Biochemist: A loop proline sits at the heart of this site on the DUF1842 domain-containing protein from Caulobacter, facing two helices of a 66-residue minibinder.

The target is: MADDVEVCGEAAVAVQLVVGRLGMPGAPILRLELQIDGAGVNGVAEINQAVIGGRHRFEVSGEVGQAEQGRQIALSGQFTPAGQPPADFTAVLSVDDDWSGTGRFDYLQTHVQNVPVKAEG

The starting binder is: SEEEEVAEFLQNIDNVAAQGGISKKDLQEFIDYFRKSKALRKNKKRVKKRAKKYPQFADLAAAISQ

Here is the predicted structure of the unmutated complex.
């Protein structure tokens, strides 16, 4: 009975995701390095946009839910653009067992809707 | 679809303009993409009008006029 702690544990899953429409100029691209442990998720987000000062890297956290055909991942974080107050980041991703699907994310004045999600590497 | 491609390209112009300046290299990527895309060329008046809205995109507007 004391050894049940090891039986109840599940290995954390590490995944790298790309969210956005690669190949279109000016599109914001979100790259995520996530560790998922049960229903919890923690990681690092990087947003790249083709503007001066358009690279932001920051910590995110959130939750993973199960759906009929995969996972829903809800993330939040905060970053500080140069010369501005801290800003909120949010994302919701719906992915299948191959980590492919669609997502949305919001940062600053940018609202990115209905873009592809894919695993990277 | 063609309309989705055009709408996304226009939205990206708006988003980039709202967030600050653009490098000449990144602006050239917009120009190069416009020149490769049938959908954008079919809709060049819409794209030119949007590019003219922002001073950062003046060179794109000029390239469309040629």
């Amino acid at each position: 009975m004391a050894d049940d702690v090891e039986v109840c544990g599940e290995a954390a899953v590490a995944v790298q995701l790309v969210v956005g429409r690669l190949g279109m100029p000016g599109a914001p691209i979100l790259r995520l390095e996530l560790q998922i442990d049960g229903a919890g998720v923690n990681g690092v987000a990087e947003i790249n946009q083709a503007v001066i000062g358009g690279r932001h890297r920051f910590e995110v956290s959130g939750e993973v839910g199960q759906a009929e055909q995969g996972r829903q991942i809800a993330l939040s974080g905060q970053f500080t653009p140069a010369g501005q107050p801290p800003a909120d980041f949010t994302a919701v991703l719906s992915v299948d067992d191959d980590w492919s699907g669609t997502g949305r994310f919001d940062y600053l004045q940018t609202h990115v809707q209905n873009v592809p999600v894919k695993a990277e590497g | 679809s063609e309309e989705e491609e055009v709408a996304e390209f226009l939205q990206n112009i708006d988003n980039v303009a709202a967030q600050g300046g653009i490098s000449k290299k990144d602006l050239q990527e917009f120009i190069d993409y416009f020149r490769k895309s049938k959908a954008l060329r079919k809709n060049k008046k819409r794209v030119k009008k949007r590019a003219k809205k922002y001073p950062q995109f003046a060179d794109l507007a000029a390239a469309i006029s040629q």

Structural biologist: All structures and binding outcomes here are computed predictions, not laboratory measurements.

Biochemist: What does p.Gln19Thr do in the binder's first helix?

Structural biologist: Gln19 hydrogen-bonds to target Gln49 and Thr110 and rests against Val51. Predicted binding is essentially unchanged, so glutamine stays. Threonine only grazes Thr110, suggesting that those bonds add little here.

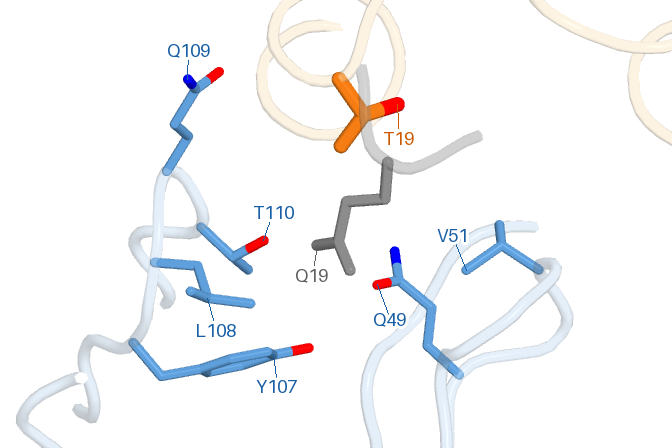
Binder p.Gln19Thr, with the old side chain gray, the new one orange, and target residues including Gln49, Val51 and Thr110 blue. Here and below, any dashes link polar atoms that lie close in one sampled model; the description keeps to bonds found in a majority of the models.

Biochemist: And p.Gly21Glu, in the binder's loop?

Structural biologist: Gly21 makes a backbone-to-backbone hydrogen bond with target Ile52. This design is a better predicted binder and becomes the best design so far. The bond persists, and binder Val16 gains target Ala50, though no glutamate side-chain contact explains the gain.

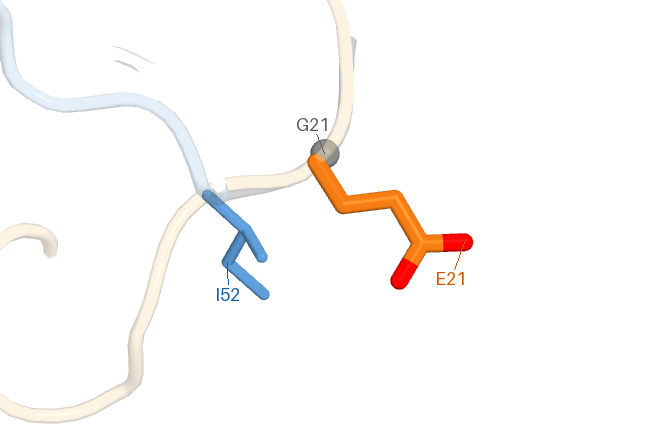
Binder p.Gly21Glu beside target Ile52.

Biochemist: What about p.Asp26Gly with p.Phe30Leu, in the second helix?

Structural biologist: Binder Asp26 touches target Ala50, while Phe30 covers target Pro25 and Gly26. The pair is strongly disfavored by the calculation and is dropped. No reliable pose emerges. Glycine may loosen the helix, or the aromatic ring may be missed.

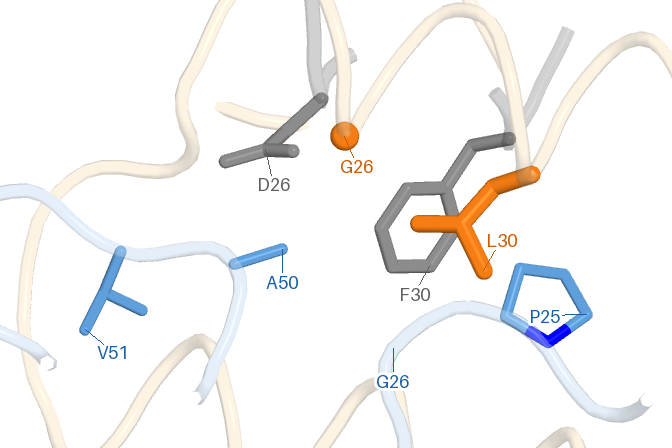
Binder p.Asp26Gly and p.Phe30Leu near target Pro25, Gly26 and Ala50.

Biochemist: How does p.Glu8Leu fare, in the first helix?

Structural biologist: Glu8 lies against target Met24 and Arg21, forming a salt bridge with the latter. The mutation is predicted to strengthen binding greatly and is kept. Leucine touches both residues, while binder Glu5 takes over the bridge and Gln11 reaches target Val112, although the Ile52 bond is lost. A nonpolar side chain probably suits methionine and arginine's hydrocarbon stem.

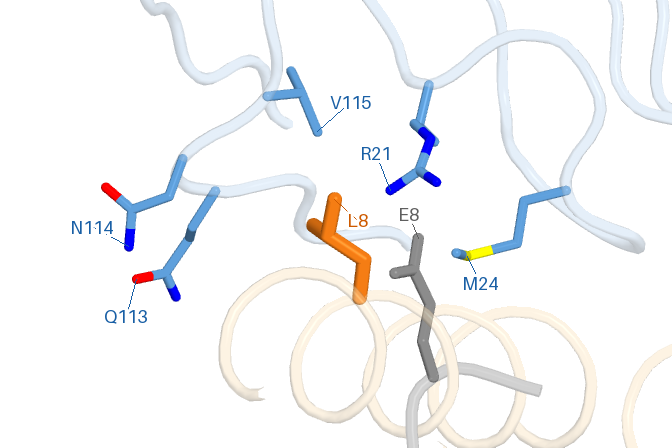
Binder p.Glu8Leu with target Arg21 and Met24.

Biochemist: And p.Asp14Ser, along the same helix?

Structural biologist: Asp14 has no consistent target contact. The design is a much poorer predicted binder, so aspartate stays. Serine finds no steady partner either, and binder Glu5 and Leu8 lose target Met24. Any cause seems indirect, since local contacts offer no explanation.

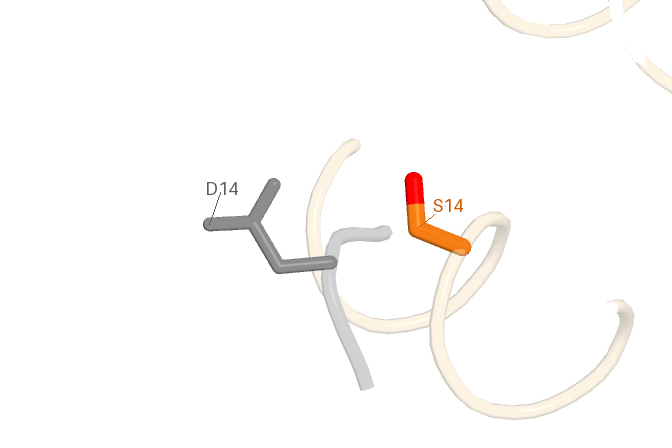
Binder p.Asp14Ser, with no target residue near enough to show.

Biochemist: What happens with p.Glu5Arg plus p.Phe9Tyr?

Structural biologist: Both original residues touch target Met24, and Glu5 pairs with target Arg21. The combination is predicted to destabilize the complex severely and is discarded. Arg5 merely brushes Met24, and Tyr9 sits against target Pro25. Repulsion between the arginines is plausible, but tyrosine's share cannot be separated.

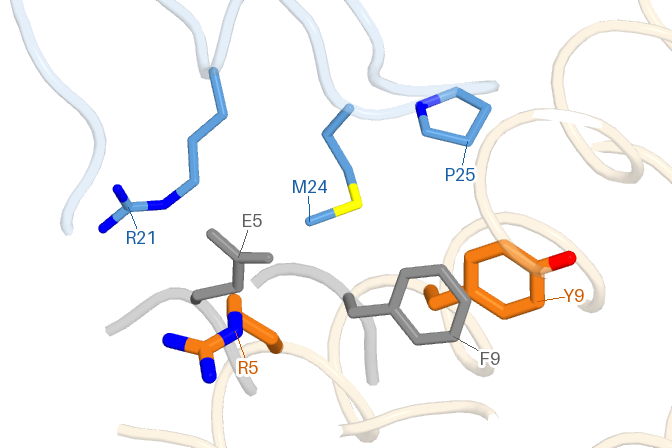
Binder p.Glu5Arg and p.Phe9Tyr near target Arg21, Met24 and Pro25.

Biochemist: And p.Asn15Ser with p.Gln19Lys?

Structural biologist: In the first helix, Asn15 touches target Thr110 and bonds to the His111 backbone, while Gln19 bonds to target Gln49 and Thr110. The pair is predicted to boost binding and joins the best design so far. Ser15 now hydrogen-bonds to Gln49 and Thr110. Lys19 also bonds to Thr110 and lies along target Gln49, Val51, Tyr107 and Leu108. Binder Glu4 replaces Glu5 in the salt bridge, and the Ile52 bond returns. The short and long side chains may complement each other.

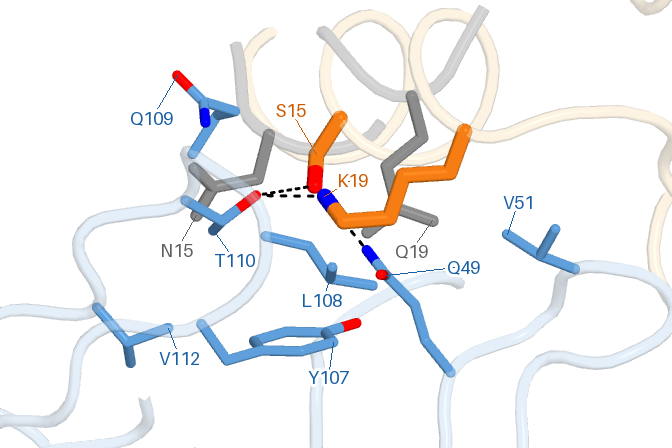
Binder p.Asn15Ser and p.Gln19Lys among target Gln49, Val51, Tyr107, Leu108 and Thr110.

Biochemist: From there, what does p.Lys19Ser do?

Structural biologist: It replaces the lysine spanning that patch, from target Gln49 to Leu108. This is predicted to weaken binding sharply, so lysine remains. Serine bonds to Gln49 and touches Val51, but appears too short for Tyr107 and Leu108.

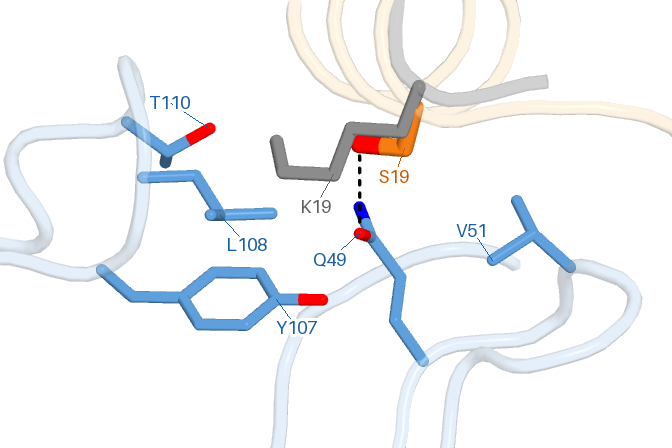
Binder p.Lys19Ser facing target Gln49, Val51, Tyr107 and Leu108.

Biochemist: What about p.Val16Met?

Structural biologist: Val16, on the first helix, nestles among target Gly26, Gln49, Ala50 and Val51. Methionine is heavily disfavored by the calculation and is not kept. The binder cannot be placed with confidence, perhaps because the longer side chain overfills this space.

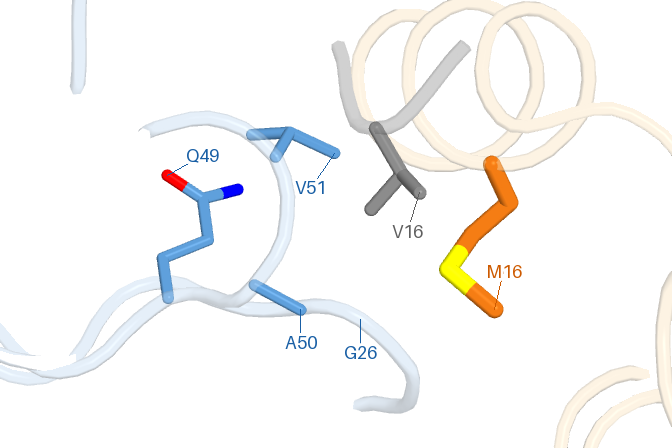
Binder p.Val16Met amid target Gly26, Gln49, Ala50 and Val51.

Biochemist: And p.Asn12Lys, one helical turn earlier?

Structural biologist: Asn12 hydrogen-bonds to the backbone of target Pro25 and lies against its neighbors Gly26 and Ala27. This design is a far poorer predicted binder and is set aside. Its pose is uncertain, but lysine is probably too long to reproduce that close fit.

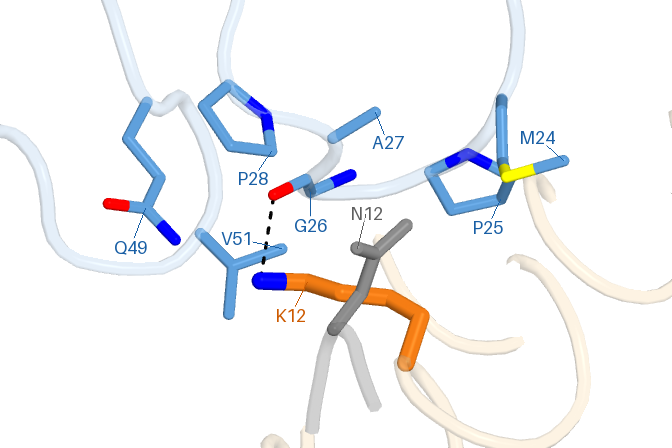
Binder p.Asn12Lys beside target Pro25, Gly26 and Ala27.

Biochemist: How does p.Lys19Trp compare?

Structural biologist: Lys19 has its bond to target Thr110 and its contacts around Tyr107. Tryptophan is predicted to diminish binding greatly, so lysine stays. The ring bonds to target Gln49 and touches Val51, His56, Tyr107 and Leu108, but binder Ser15 and Glu21 lose their bonds to Thr110 and Ile52, respectively. Its bulk may disturb these neighbors.

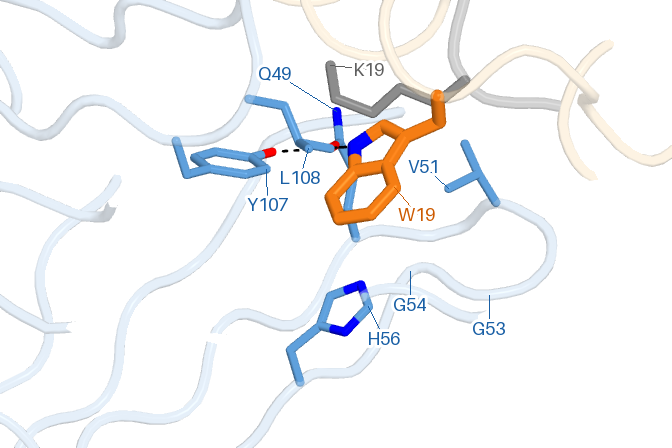
Binder p.Lys19Trp with target Gln49, Val51, His56, Tyr107 and Leu108.

Biochemist: And p.Glu29Trp, on the second helix?

Structural biologist: Glu29 only skims target Pro25. Predicted binding stays about level, and the best design so far is unchanged. Tryptophan covers target Gly23, Met24 and Pro25, so extra contact here apparently brings little.

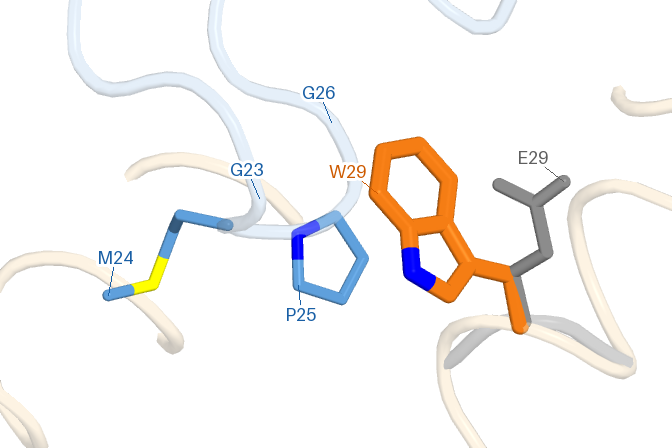
Binder p.Glu29Trp near target Gly23, Met24 and Pro25.

Biochemist: What comes of p.Asn12Ile?

Structural biologist: Asn12 supplies the amide that bonds to target Pro25. The mutation is predicted to destabilize the complex greatly and is dropped. Isoleucine touches target Met24, Gly26 and Ala27 in a shifted pose. Its side chain cannot hydrogen-bond, which likely removes an anchor.

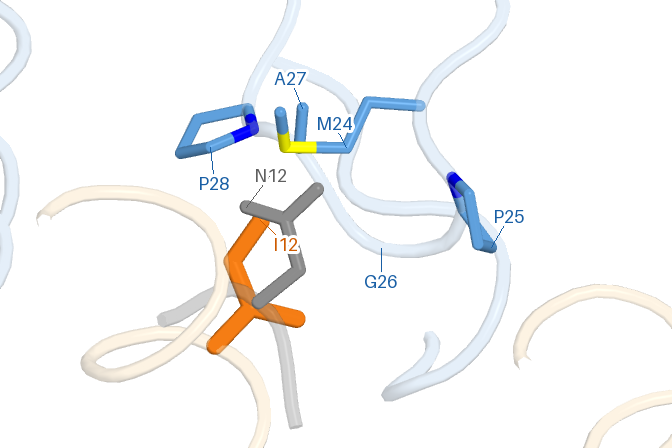
Binder p.Asn12Ile alongside target Met24, Pro25, Gly26 and Ala27.

Biochemist: And p.Ser15Ala?

Structural biologist: Ser15 bonds to target Gln49 and Thr110. Alanine is strongly disfavored by the calculation, so serine is retained. Alanine makes no lasting contact, and binder Lys19 loses target Tyr107 and Leu108. The hydroxyl seems to help position this end of the helix.

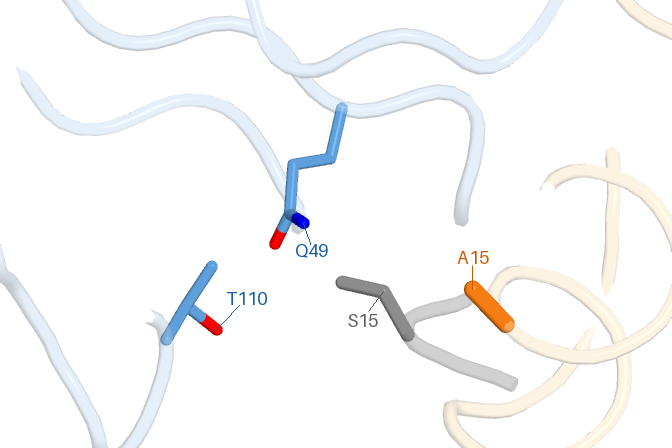
Binder p.Ser15Ala opposite target Gln49 and Thr110.

Biochemist: What does p.Glu5Ile do?

Structural biologist: Glu5 by now just grazes target Met24. The mutation is predicted to weaken binding substantially and is not carried forward. Isoleucine meets target Arg21, the binder shifts, and its Ser15 loses both hydrogen bonds. The new contact may pull the helix out of register.

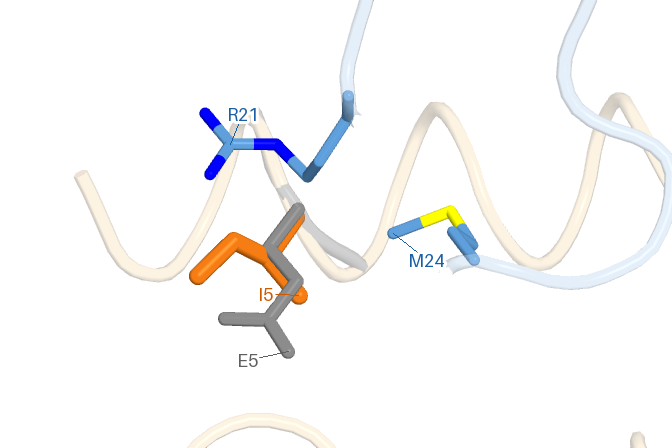
Binder p.Glu5Ile near target Arg21 and Met24, with the old binder overlaid on the new pose.

Biochemist: How about p.Leu8Trp?

Structural biologist: Leu8 leans on target Arg21. The design is a much poorer predicted binder, so leucine stays. Tryptophan contacts target Arg21, Met24 and Val115 and bonds to the Gln113 backbone, but binder Glu4 loses its salt bridge and Ser15 its bond to Thr110. Accommodating the ring probably costs more than it returns.

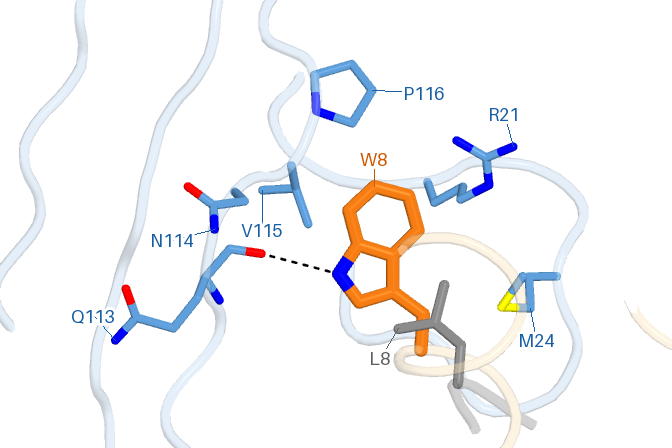
Binder p.Leu8Trp with target Arg21, Met24, Gln113 and Val115.

Biochemist: And p.Glu5Asp together with p.Tyr33Asn?

Structural biologist: Glu5 brushes target Met24, while Tyr33, on the second helix, covers Met24 and Pro25. The pair is predicted to diminish binding and is dropped. Asp5 has no stable contact, Asn33 keeps only Pro25, and binder Glu4 loses its bridge. Reduced cover of Met24 may matter, but either mutation could be responsible.

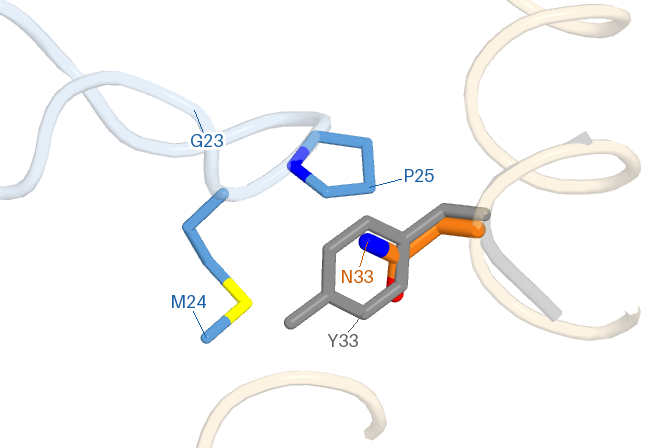
Binder p.Tyr33Asn beside target Gly23, Met24 and Pro25.

Biochemist: What about p.Asn12Glu?

Structural biologist: Asn12 holds the target loop through the Pro25 backbone. Glutamate is heavily disfavored by the calculation, so asparagine remains. Glutamate touches target Gly26 and Ala27 without that bond. Taken with lysine and isoleucine, this suggests a need for a compact hydrogen-bond donor.

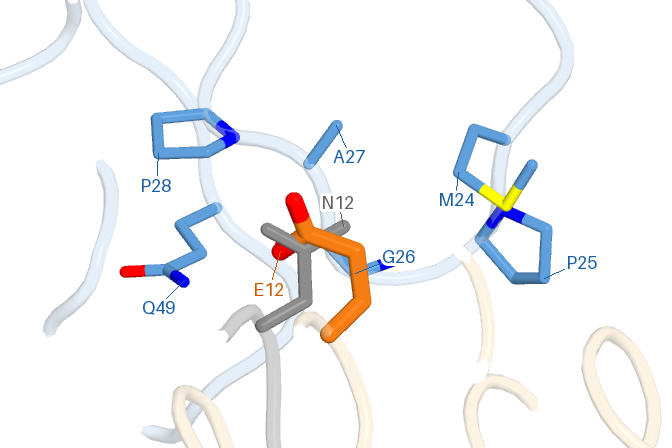
Binder p.Asn12Glu facing target Pro25, Gly26 and Ala27.

Biochemist: Which design is best overall?

Structural biologist: The one carrying p.Glu8Leu, p.Asn15Ser, p.Gln19Lys and p.Gly21Glu. It is a far better predicted binder than the start, with a confidently modelled interface.

Its sequence is: SEEEEVALFLQNIDSVAAKGEISKKDLQEFIDYFRKSKALRKNKKRVKKRAKKYPQFADLAAAISQ

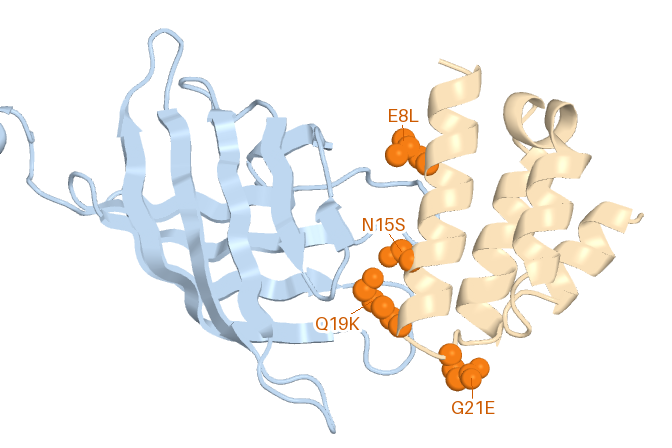
The whole final complex, with the target pale blue, the binder pale orange and side chains that differ from the start as orange spheres.

Biochemist: So what does this target want from a binder?

Structural biologist: The predictions favor a closely fitted first helix. It offers a medium-sized nonpolar Leu8 against target Arg21, with a nearby glutamate for the salt bridge, and an amide at Asn12 for the target's Pro25 backbone. Ser15 supplies a small hydroxyl for target Gln49 and Thr110, compact Val16 fits beside target Ala50 and Val51, and long, slender Lys19 reaches target Tyr107 and Leu108.

Around these, binder Phe9, Phe30 and Tyr33 cover the target's Met24 to Gly26 loop, though no mutation tests them singly. Binder Glu5, Asp14 and Glu21 are also favored, for less obvious reasons. The predictions argue against extra bulk at binder positions 8, 16 and 19, shortening Lys19 to serine, and giving up the hydrogen bonds of Asn12 or Ser15.